Student: The target is a bacterial protein containing a cupin domain, with this sequence: MKILAEAAQETPVVTPEGAERRVLSYGPGLMLVEFTFKPGIVAPMHSHPHEQVGYIVSGALELTMDGHGTTRLGAGGSYYVPPGTMHGVTILEPTVLVDAFTPVRDDFLG

The binder is a nanobody that starts as: QVQLQESGGGLVQPGGSLRLSCAASGFTFSDYEMYWVRQAPEKGLEWVSTINMDGSKKYYKESVKGRFTVSRDNAKNTLYLQMNSLKPEDAAQYYCATYDGGGPFGGPAYRGQGTQVTVSS

This is the structural model for those sequences.
């Protein structure tokens, strides 16, 4: 686990899609992650068993989620992704967001 | 161990069609969402399409909607991409992929060696 984290001290992982991922603080069942995106990056439609809430620190994106269509969100926007729900995003501006996951995204720790 | 092998790429003229295949082995194919991604020279990996486990849900990058169709045959462990009305901007190395546990942005992705699609006048 990691009780305290500062994003500026974390070395980002560059994902295959070109996002920068920084795992921040986490415990046994809850994880906070910061993502930084350039415009035009697409998070593919996908699902996972983890519940996810997110908050947009800065920027703008379009969120597409099964059962809820496509919505544009900017800074201060928040979203909840239920377990197993297909969702994806298109990044419209340079964007920083944080996502919380439960359970822990073990695939981000390896 | 996971193996993915793409085939079906080639040289076509603008407006032409290609059908890509991806043979999968080493895992329970029907338990995984499958993805098509592509990479042009000196560019990052770009998502093209997603298909869920039983093929009932299919998703596409906006620029390929209406032109590309993803499908899968779980009895043959094979993923397909039908590409119609090809444009020069579709030229890339195409990969089929799957991800551990969390989908894209996650841990190590599995992908094949790719198959080249070239679109030239």
């Amino acid at each position: 686990m990691k009780i305290l984290a500062e994003a500026a001290q974390e070395t980002p992982v560059v994902t295959p899609e070109g996002a920068e991922r920084r795992v921040l603080s986490y415990g046994p069942g809850l994880m906070l992650v910061e993502f930084t995106f350039k415009p035009g990056i697409v998070a593919p439609m996908h699902s996972h068993p983890h519940e996810q809430v997110g908050y947009i620190v800065s920027g703008a994106l379009e969120l597409t989620m099964d059962g809820h269509g496509t919505t544009r969100l900017g800074a201060g926007g928040s979203y909840y992704v239920p377990p197993g729900t297909m969702h994806g995003v298109t990044i419209l501006e340079p964007t920083v967001l944080v996502d919380a996951f439960t359970p822990v995204r073990d695939d981000f720790l390896g | 161990q996971v193996q993915l092998q793409e085939s079906g790429g080639g040289l076509v003229q603008p407006g032409g069609s290609l059908r890509l295949s991806c043979a999968a082995s080493g895992f329970t194919f029907s338990d995984y969402e499958m993805y098509w991604v592509r990479q042009a020279p000196e560019k990052g990996l770009e998502w093209v399409s997603t298909i869920n486990m039983d093929g009932s849900k299919k998703y596409y990058k906006e620029s390929v909607k209406g032109r590309f169709t993803v499908s899968r045959d779980n009895a043959k462990n094979t993923l397909y991409l039908q590409m119609n009305s090809l444009k020069p901007e579709d030229a890339a190395q195409y990969y089929c992929a799957t991800y551990d546990g969390g989908g894209p942005f996650g841990g190590p992705a599995y992908r094949g060696q790719g198959t080249q699609v070239t679109v030239s006048s």

Where does it sit?

Tutor: The site includes the target's Val42 to His50 stretch, a hydrophobic patch around Phe35 and Phe37, and charged residues such as Glu17, Arg21, Asp66, Arg105 and Asp107. Numbering runs sequentially along each chain, without an antibody scheme. All the structures and outcomes here are computed predictions, untested by experiment.

Student: Would Glu33Asp, in CDR1, disrupt binding to the target?

Tutor: Yes, binding is predicted to weaken. Glu33 rests against the target's His46, Ser47 and Met86 and hydrogen-bonds to Ser47. Aspartate keeps the charge and the bonds but loses the packing, probably because it is one carbon shorter. The starting design remains our baseline.

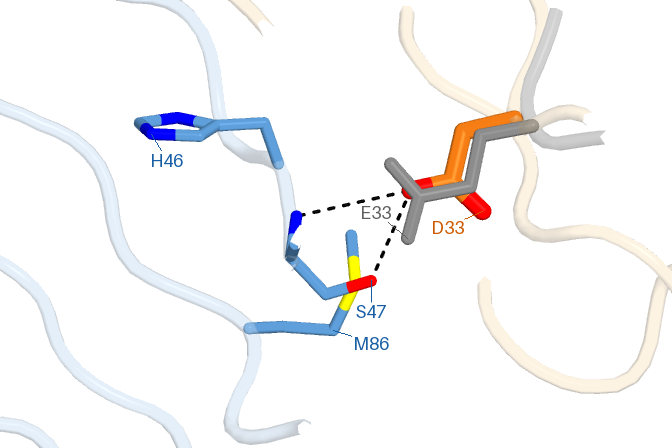
Glu33Asp beside target His46, Ser47 and Met86, with the old side chain gray, the new one orange and target residues blue. These views use one predicted model apiece and draw its polar contacts as dashes; the description keeps to bonds found in a majority of the models.

Student: Does Phe105Tyr, in CDR3, reduce the binder's affinity?

Tutor: No, predicted affinity stays about the same. Phe105 nestles among the target's Thr15, Glu17, Ala19, Phe35, Phe37 and Ala43, and its backbone bonds to Glu17 and Arg21. Tyrosine keeps only Phe35, Ala43 and the Arg21 bond, but adds His46 and Phe108, which may compensate. The baseline keeps phenylalanine.

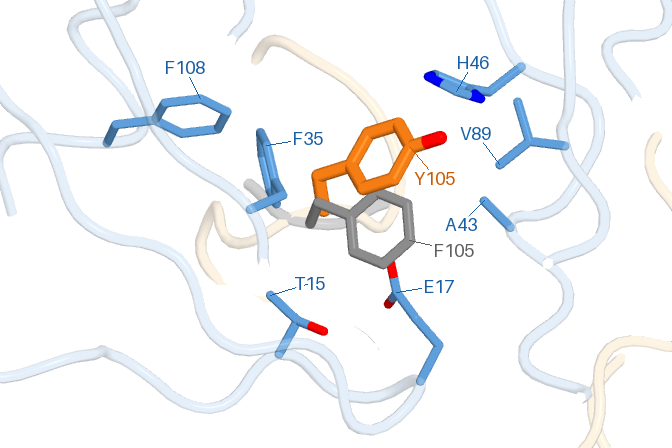
Phe105Tyr among target Glu17, Phe35, Ala43, His46 and Phe108.

Student: Which direction does affinity move with Tyr59Phe/Tyr99His?

Tutor: Downward, in the prediction, and this candidate cannot be placed reliably on the target. In the baseline, Tyr59 of CDR2 lies against target Met45, Asp66 and Met86 and hydrogen-bonds to Asp66, while Tyr99 of CDR3 grazes Glu17. Losing the Tyr59 hydroxyl could matter, but the two mutations cannot be separated.

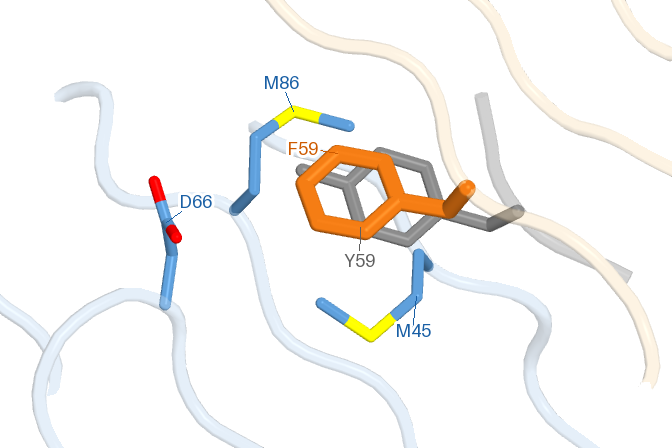
Tyr59Phe beside target Met45, Asp66 and Met86.

Student: I'm thinking about Glu33His/Thr50Gly. Is it worth it?

Tutor: Probably not; binding is predicted to fall sharply. The pair replaces the glutamate that holds target Ser47 and strips the CDR2 side chain that touches target Met45 and bonds to its backbone. No trustworthy pose emerges, so the new contacts are unknown.

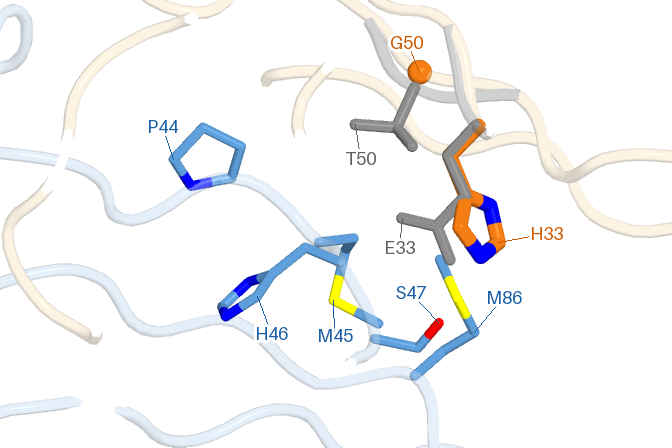
Glu33His/Thr50Gly laid onto the earlier design's pose, near target Met45, His46, Ser47 and Met86.

Student: Would Lys57Leu disrupt binding?

Tutor: Yes, weaker binding is expected. Lys57 in CDR2 forms a salt bridge with the target's Asp66, which uncharged leucine cannot do. That is a likely cause, though this candidate's placement is too uncertain to confirm it.

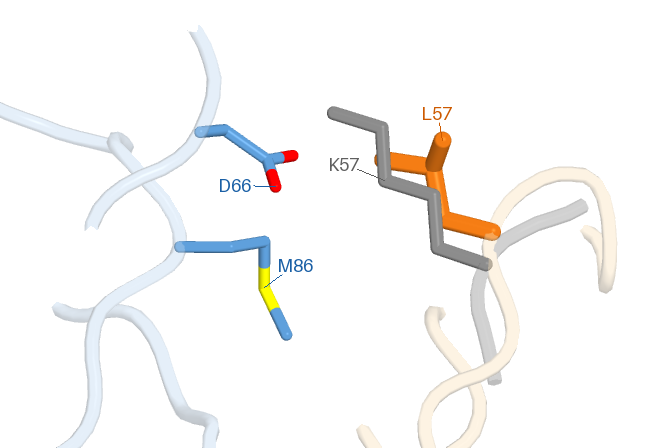
Lys57Leu beside target Asp66 and Met86.

Student: Does Met53Gln/Gly102Asp reduce affinity?

Tutor: No, it raises predicted affinity, and both mutations enter the baseline. Position 53 in CDR2 has no lasting target contact before or after. In CDR3, Asp102 keeps glycine's backbone bond to target Arg105, adds one to Asp107 and leans on His50, despite the like charge of nearby Asp107. The binder's Ala109 also meets target Pro16. The contacts point toward Asp102, but neither mutation is tried alone.

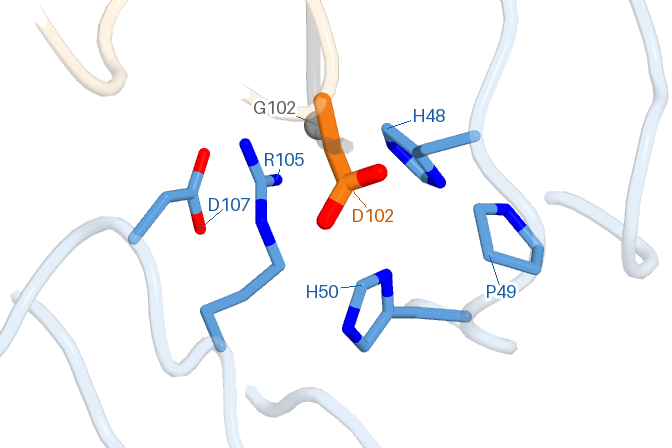
Gly102Asp near target His50, Arg105 and Asp107.

Student: Which way does affinity go with Glu33Asp/Gly101Lys?

Tutor: Steeply downward, as modelled. Asp33 again loses its packing, and now also its bond to the backbone of target Ser47. In CDR3, Gly101 only brushes target Asp107, and lysine only brushes Ser47, while the binder's Asp102 loses its bond to Asp107. Lysine may add to the harm of Asp33, though the baseline has changed too.

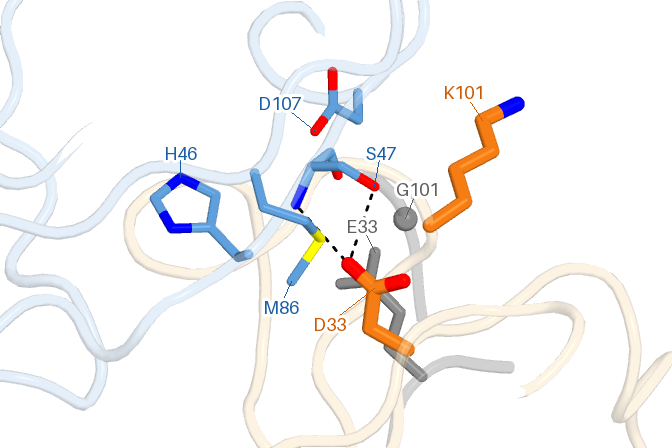
Glu33Asp/Gly101Lys with target His46, Ser47, Met86 and Asp107.

Student: Is Phe105Leu worth making?

Tutor: Probably, yes. A gain in binding is predicted, and Leu105 joins the baseline. It keeps both backbone bonds and all of phenylalanine's packing partners except target Ala19. The binder's Tyr99 now packs against target Glu17, while its Tyr35 leaves target His46. A smaller, branched hydrophobic side chain may fit this patch more comfortably.

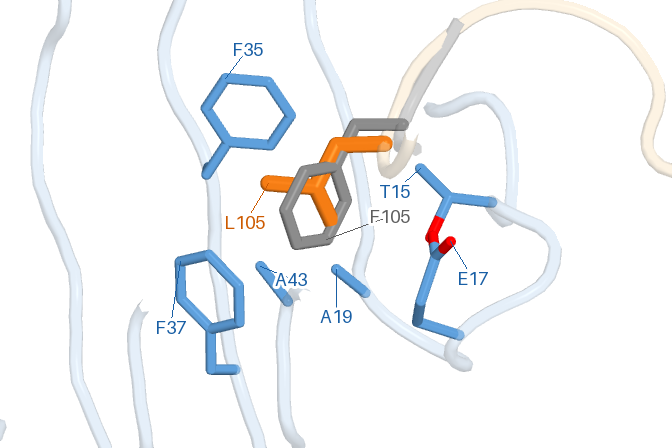
Phe105Leu among target Thr15, Glu17, Ala19, Phe35, Phe37 and Ala43.

Student: Would Leu105Ser disrupt binding?

Tutor: Yes, computed binding weakens. Serine still hydrogen-bonds with target Glu17 and Arg21, but all of leucine's packing disappears, and the binder's Tyr99 lets go of Glu17. A small polar group seems a poor match for this oily surface.

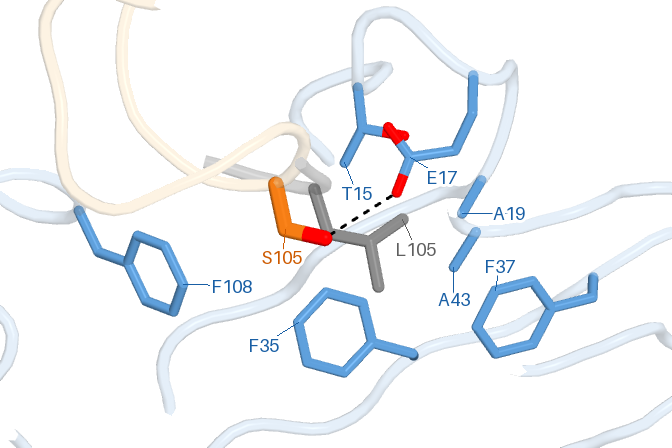
Leu105Ser among target Thr15, Glu17, Phe35, Phe37 and Ala43.

Student: Does Tyr99Phe/Leu105Ser reduce affinity?

Tutor: Yes, a reduction is predicted. Tyr99 touches target Pro16 and Glu17 and hydrogen-bonds to the latter; phenylalanine, lacking the hydroxyl, keeps only Pro16. Ser105 reaches target Phe35 and Phe108 but misses most of leucine's packing. Serine already hurts alone, so the cost of Phe99 is unclear.

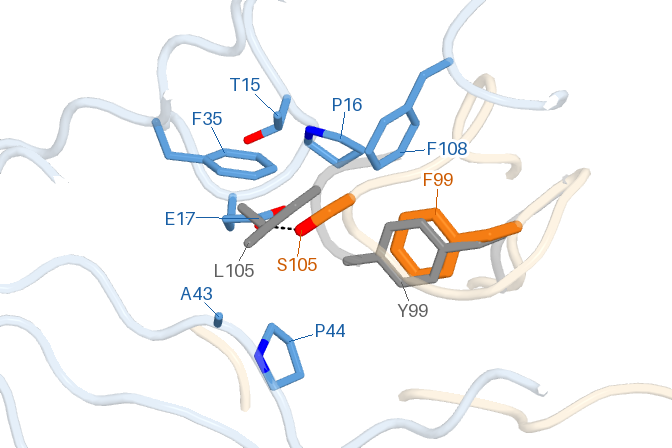
Tyr99Phe/Leu105Ser near target Pro16, Glu17, Phe35 and Phe108.

Student: Where does affinity move with Tyr35Phe/Gly103Lys?

Tutor: Far downward, by the prediction. In CDR1, the new phenylalanine keeps target Pro44 and adds His46. Gly103 in CDR3 scarcely meets the target, whereas lysine presses against His46 and His48. Meanwhile the binder's Tyr99 loses its packing, and Asp102 its bond to target Arg105. Added bulk may displace the loop, but either mutation could contribute.

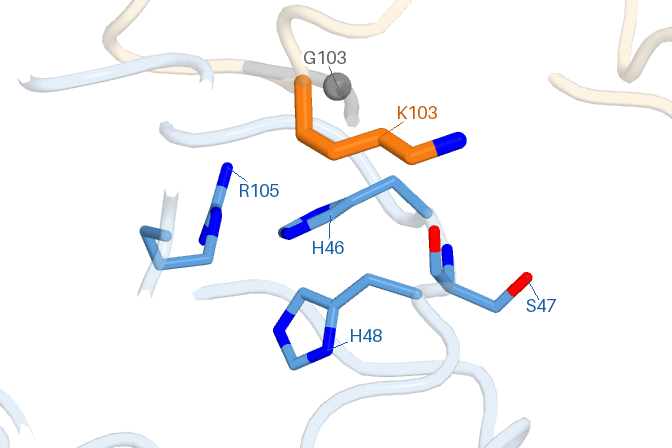
Gly103Lys beside target His46, Ser47, His48 and Arg105.

Student: What about Asp102Glu? Is that worthwhile?

Tutor: Not for binding; little change is expected. Glutamate keeps target His50 and both backbone bonds, and its longer chain also lies against Arg105 and Asp107. The binder's Tyr99 loses its packing with target Glu17, perhaps offsetting that. Asp102 stays.

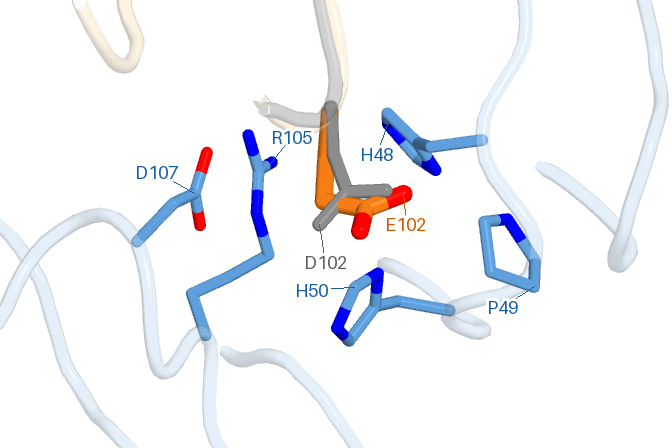
Asp102Glu near target His50, Arg105 and Asp107.

Student: Would Leu105Tyr disrupt binding?

Tutor: Yes, predicted binding drops. Tyrosine keeps target Phe35, Phe37 and Ala43 and adds Phe108, but gives up Thr15 and Glu17, including the backbone bond to Glu17. This fits the earlier comparisons: tyrosine roughly matches phenylalanine, and leucine does better than either.

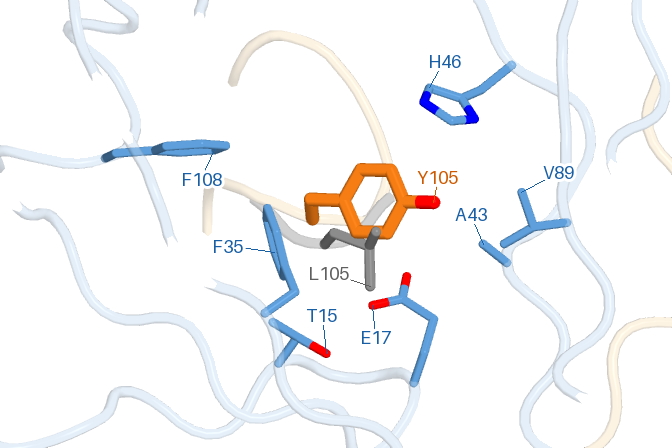
Leu105Tyr among target Thr15, Glu17, Phe35, Ala43 and Phe108.

Student: Does Pro104Thr lower affinity?

Tutor: Yes, and the modelled loss is large. Both residues at this CDR3 position sit against target Pro44 and His46, and threonine even adds a hydrogen bond to His46, so the contacts don't explain it. Proline's ring restricts the backbone and may hold the loop in a useful shape.

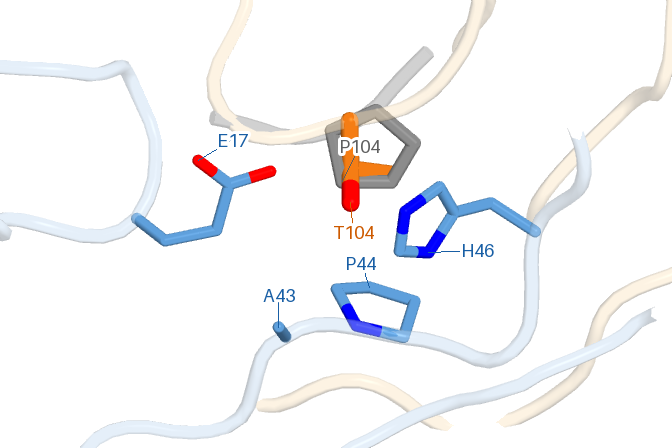
Pro104Thr beside target Glu17, Ala43, Pro44 and His46.

Student: In which direction does Gly103Thr take affinity?

Tutor: Downward, as computed. Where glycine makes only glancing contact, threonine meets target His46 and His48 and bonds to Arg105. Yet the binder's Asp102 loses its own bond to Arg105, and Tyr99 its packing with target Glu17. The lysine candidate shows similar losses, suggesting that a side chain here unsettles the loop.

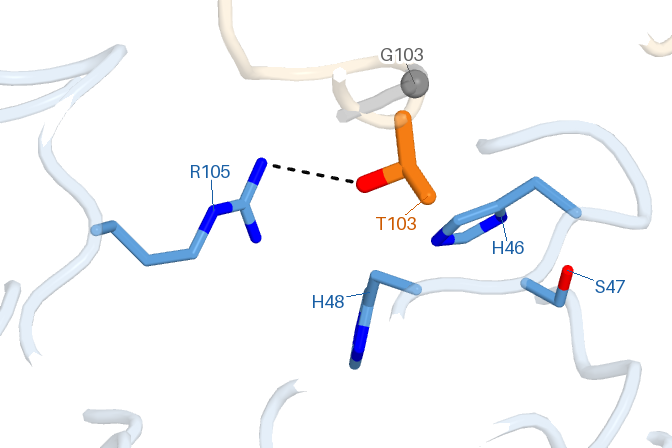
Gly103Thr beside target His46, Ser47, His48 and Arg105.

Student: I'm considering Ala109Leu. Is it worth it?

Tutor: Probably, yes. Stronger binding is predicted, so Leu109 enters the baseline. This CDR3 position touches target Pro16 both before and after. With no new partner, the likely explanation is that leucine covers more of the proline's nonpolar ring.

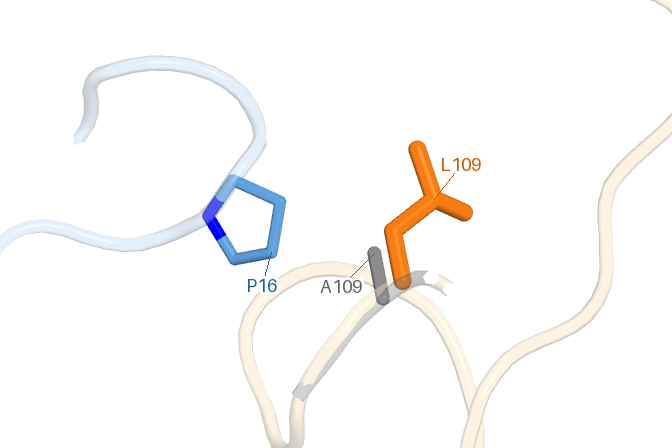
Ala109Leu beside target Pro16.

Student: Would Pro104Tyr/Leu105Ser disrupt binding?

Tutor: Yes, severely, according to the prediction. Tyr104 keeps target Pro44 and His46 and adds Glu17 and Ala43, but Ser105 packs only against Phe108. Backbone bonds from the binder's Asp102 to target Arg105 and from its Gly106 to target Arg21 also vanish. Replacing either the proline or the leucine is costly in other candidates, so both mutations may contribute.

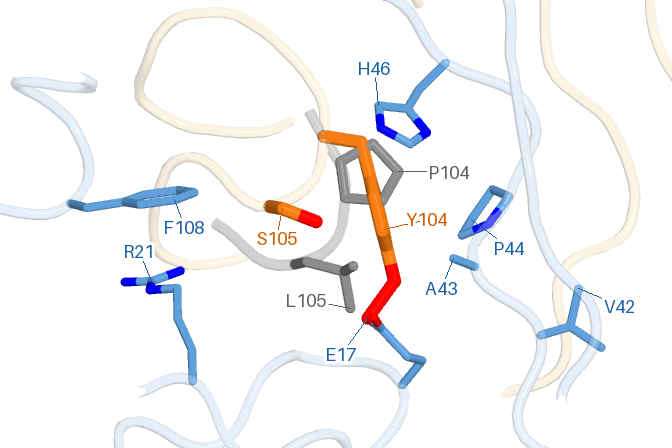
Pro104Tyr/Leu105Ser near target Glu17, Arg21, Ala43, Pro44, His46 and Phe108.

Student: Does Gly106Val reduce affinity?

Tutor: Yes, it is expected to. This CDR3 glycine bonds through its backbone to target Arg21. Valine trades that bond for contact with Asp107 and Phe108, possibly because a branched residue cannot adopt the same backbone shape.

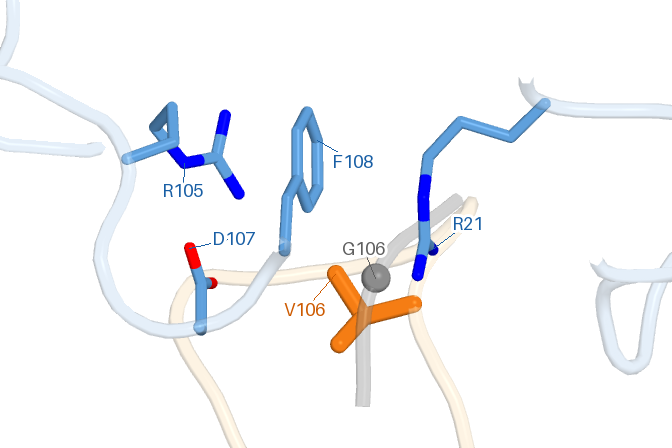
Gly106Val near target Arg21, Arg105, Asp107 and Phe108.

Student: Which way does affinity move with Glu33Arg?

Tutor: Downward, in the model. Arginine still touches target His46 and Met86 and bonds to Ser47, but loses the packing against Ser47 and the bond to its backbone. The binder's Asp102 also loses both backbone bonds. The greater length, the reversed charge or both could be responsible.

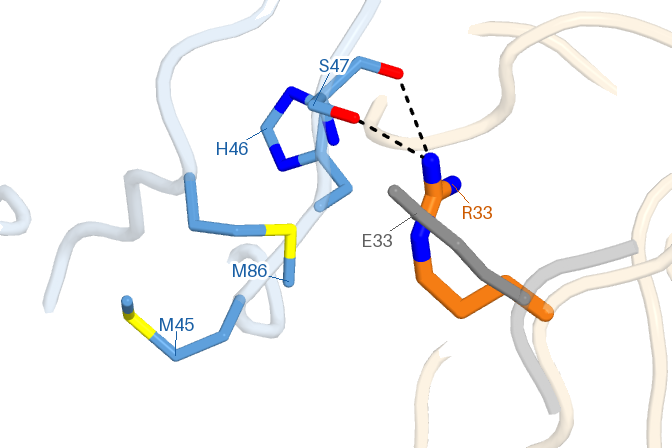
Glu33Arg beside target Met45, His46, Ser47 and Met86.

Student: Which design comes out best overall?

Tutor: The one carrying Met53Gln/Gly102Asp/Phe105Leu/Ala109Leu. It is predicted to bind far better than the start, with a confidently modelled interface. Its sequence is: QVQLQESGGGLVQPGGSLRLSCAASGFTFSDYEMYWVRQAPEKGLEWVSTINQDGSKKYYKESVKGRFTVSRDNAKNTLYLQMNSLKPEDAAQYYCATYDGDGPLGGPLYRGQGTQVTVSS

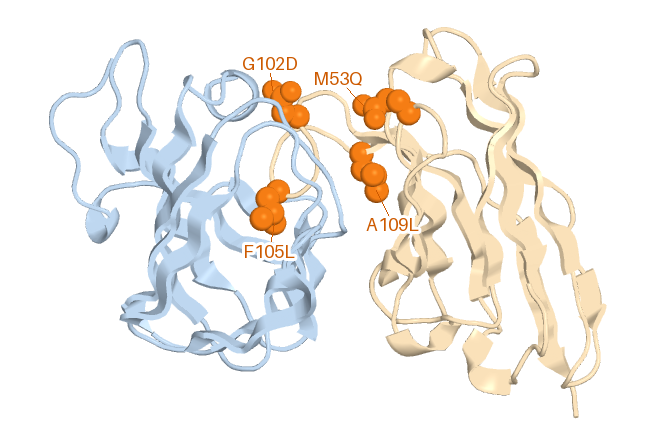
The whole final complex, with the target pale blue, the binder pale orange and side chains that differ from the start as orange spheres.

Student: So what does this target want from a binder?

Tutor: The predictions favor a CDR3 with well-sized hydrophobic side chains. Leucine at 105 suits the patch around target Phe35 and Phe37 better than an aromatic ring or serine, and leucine at 109 suits target Pro16 better than alanine. At 102, aspartate and glutamate serve about equally, bonding through the backbone to target Arg105 and Asp107, although the gain there comes paired with Gln53. The binder's Gly103, Pro104 and Gly106 are best kept, probably for the loop's shape.

Outside CDR3, they favor glutamate at 33 against target Ser47 and lysine at 57 opposite target Asp66. The binder's Tyr35, Trp47, Thr50, Tyr59 and Tyr99 complete the interface, but none is changed alone, so their individual worth is uncertain. The predictions argue against shortening Glu33 or swapping it for arginine, removing the salt bridge, and adding bulk at 103 or 106, where new contacts come at the expense of existing backbone bonds.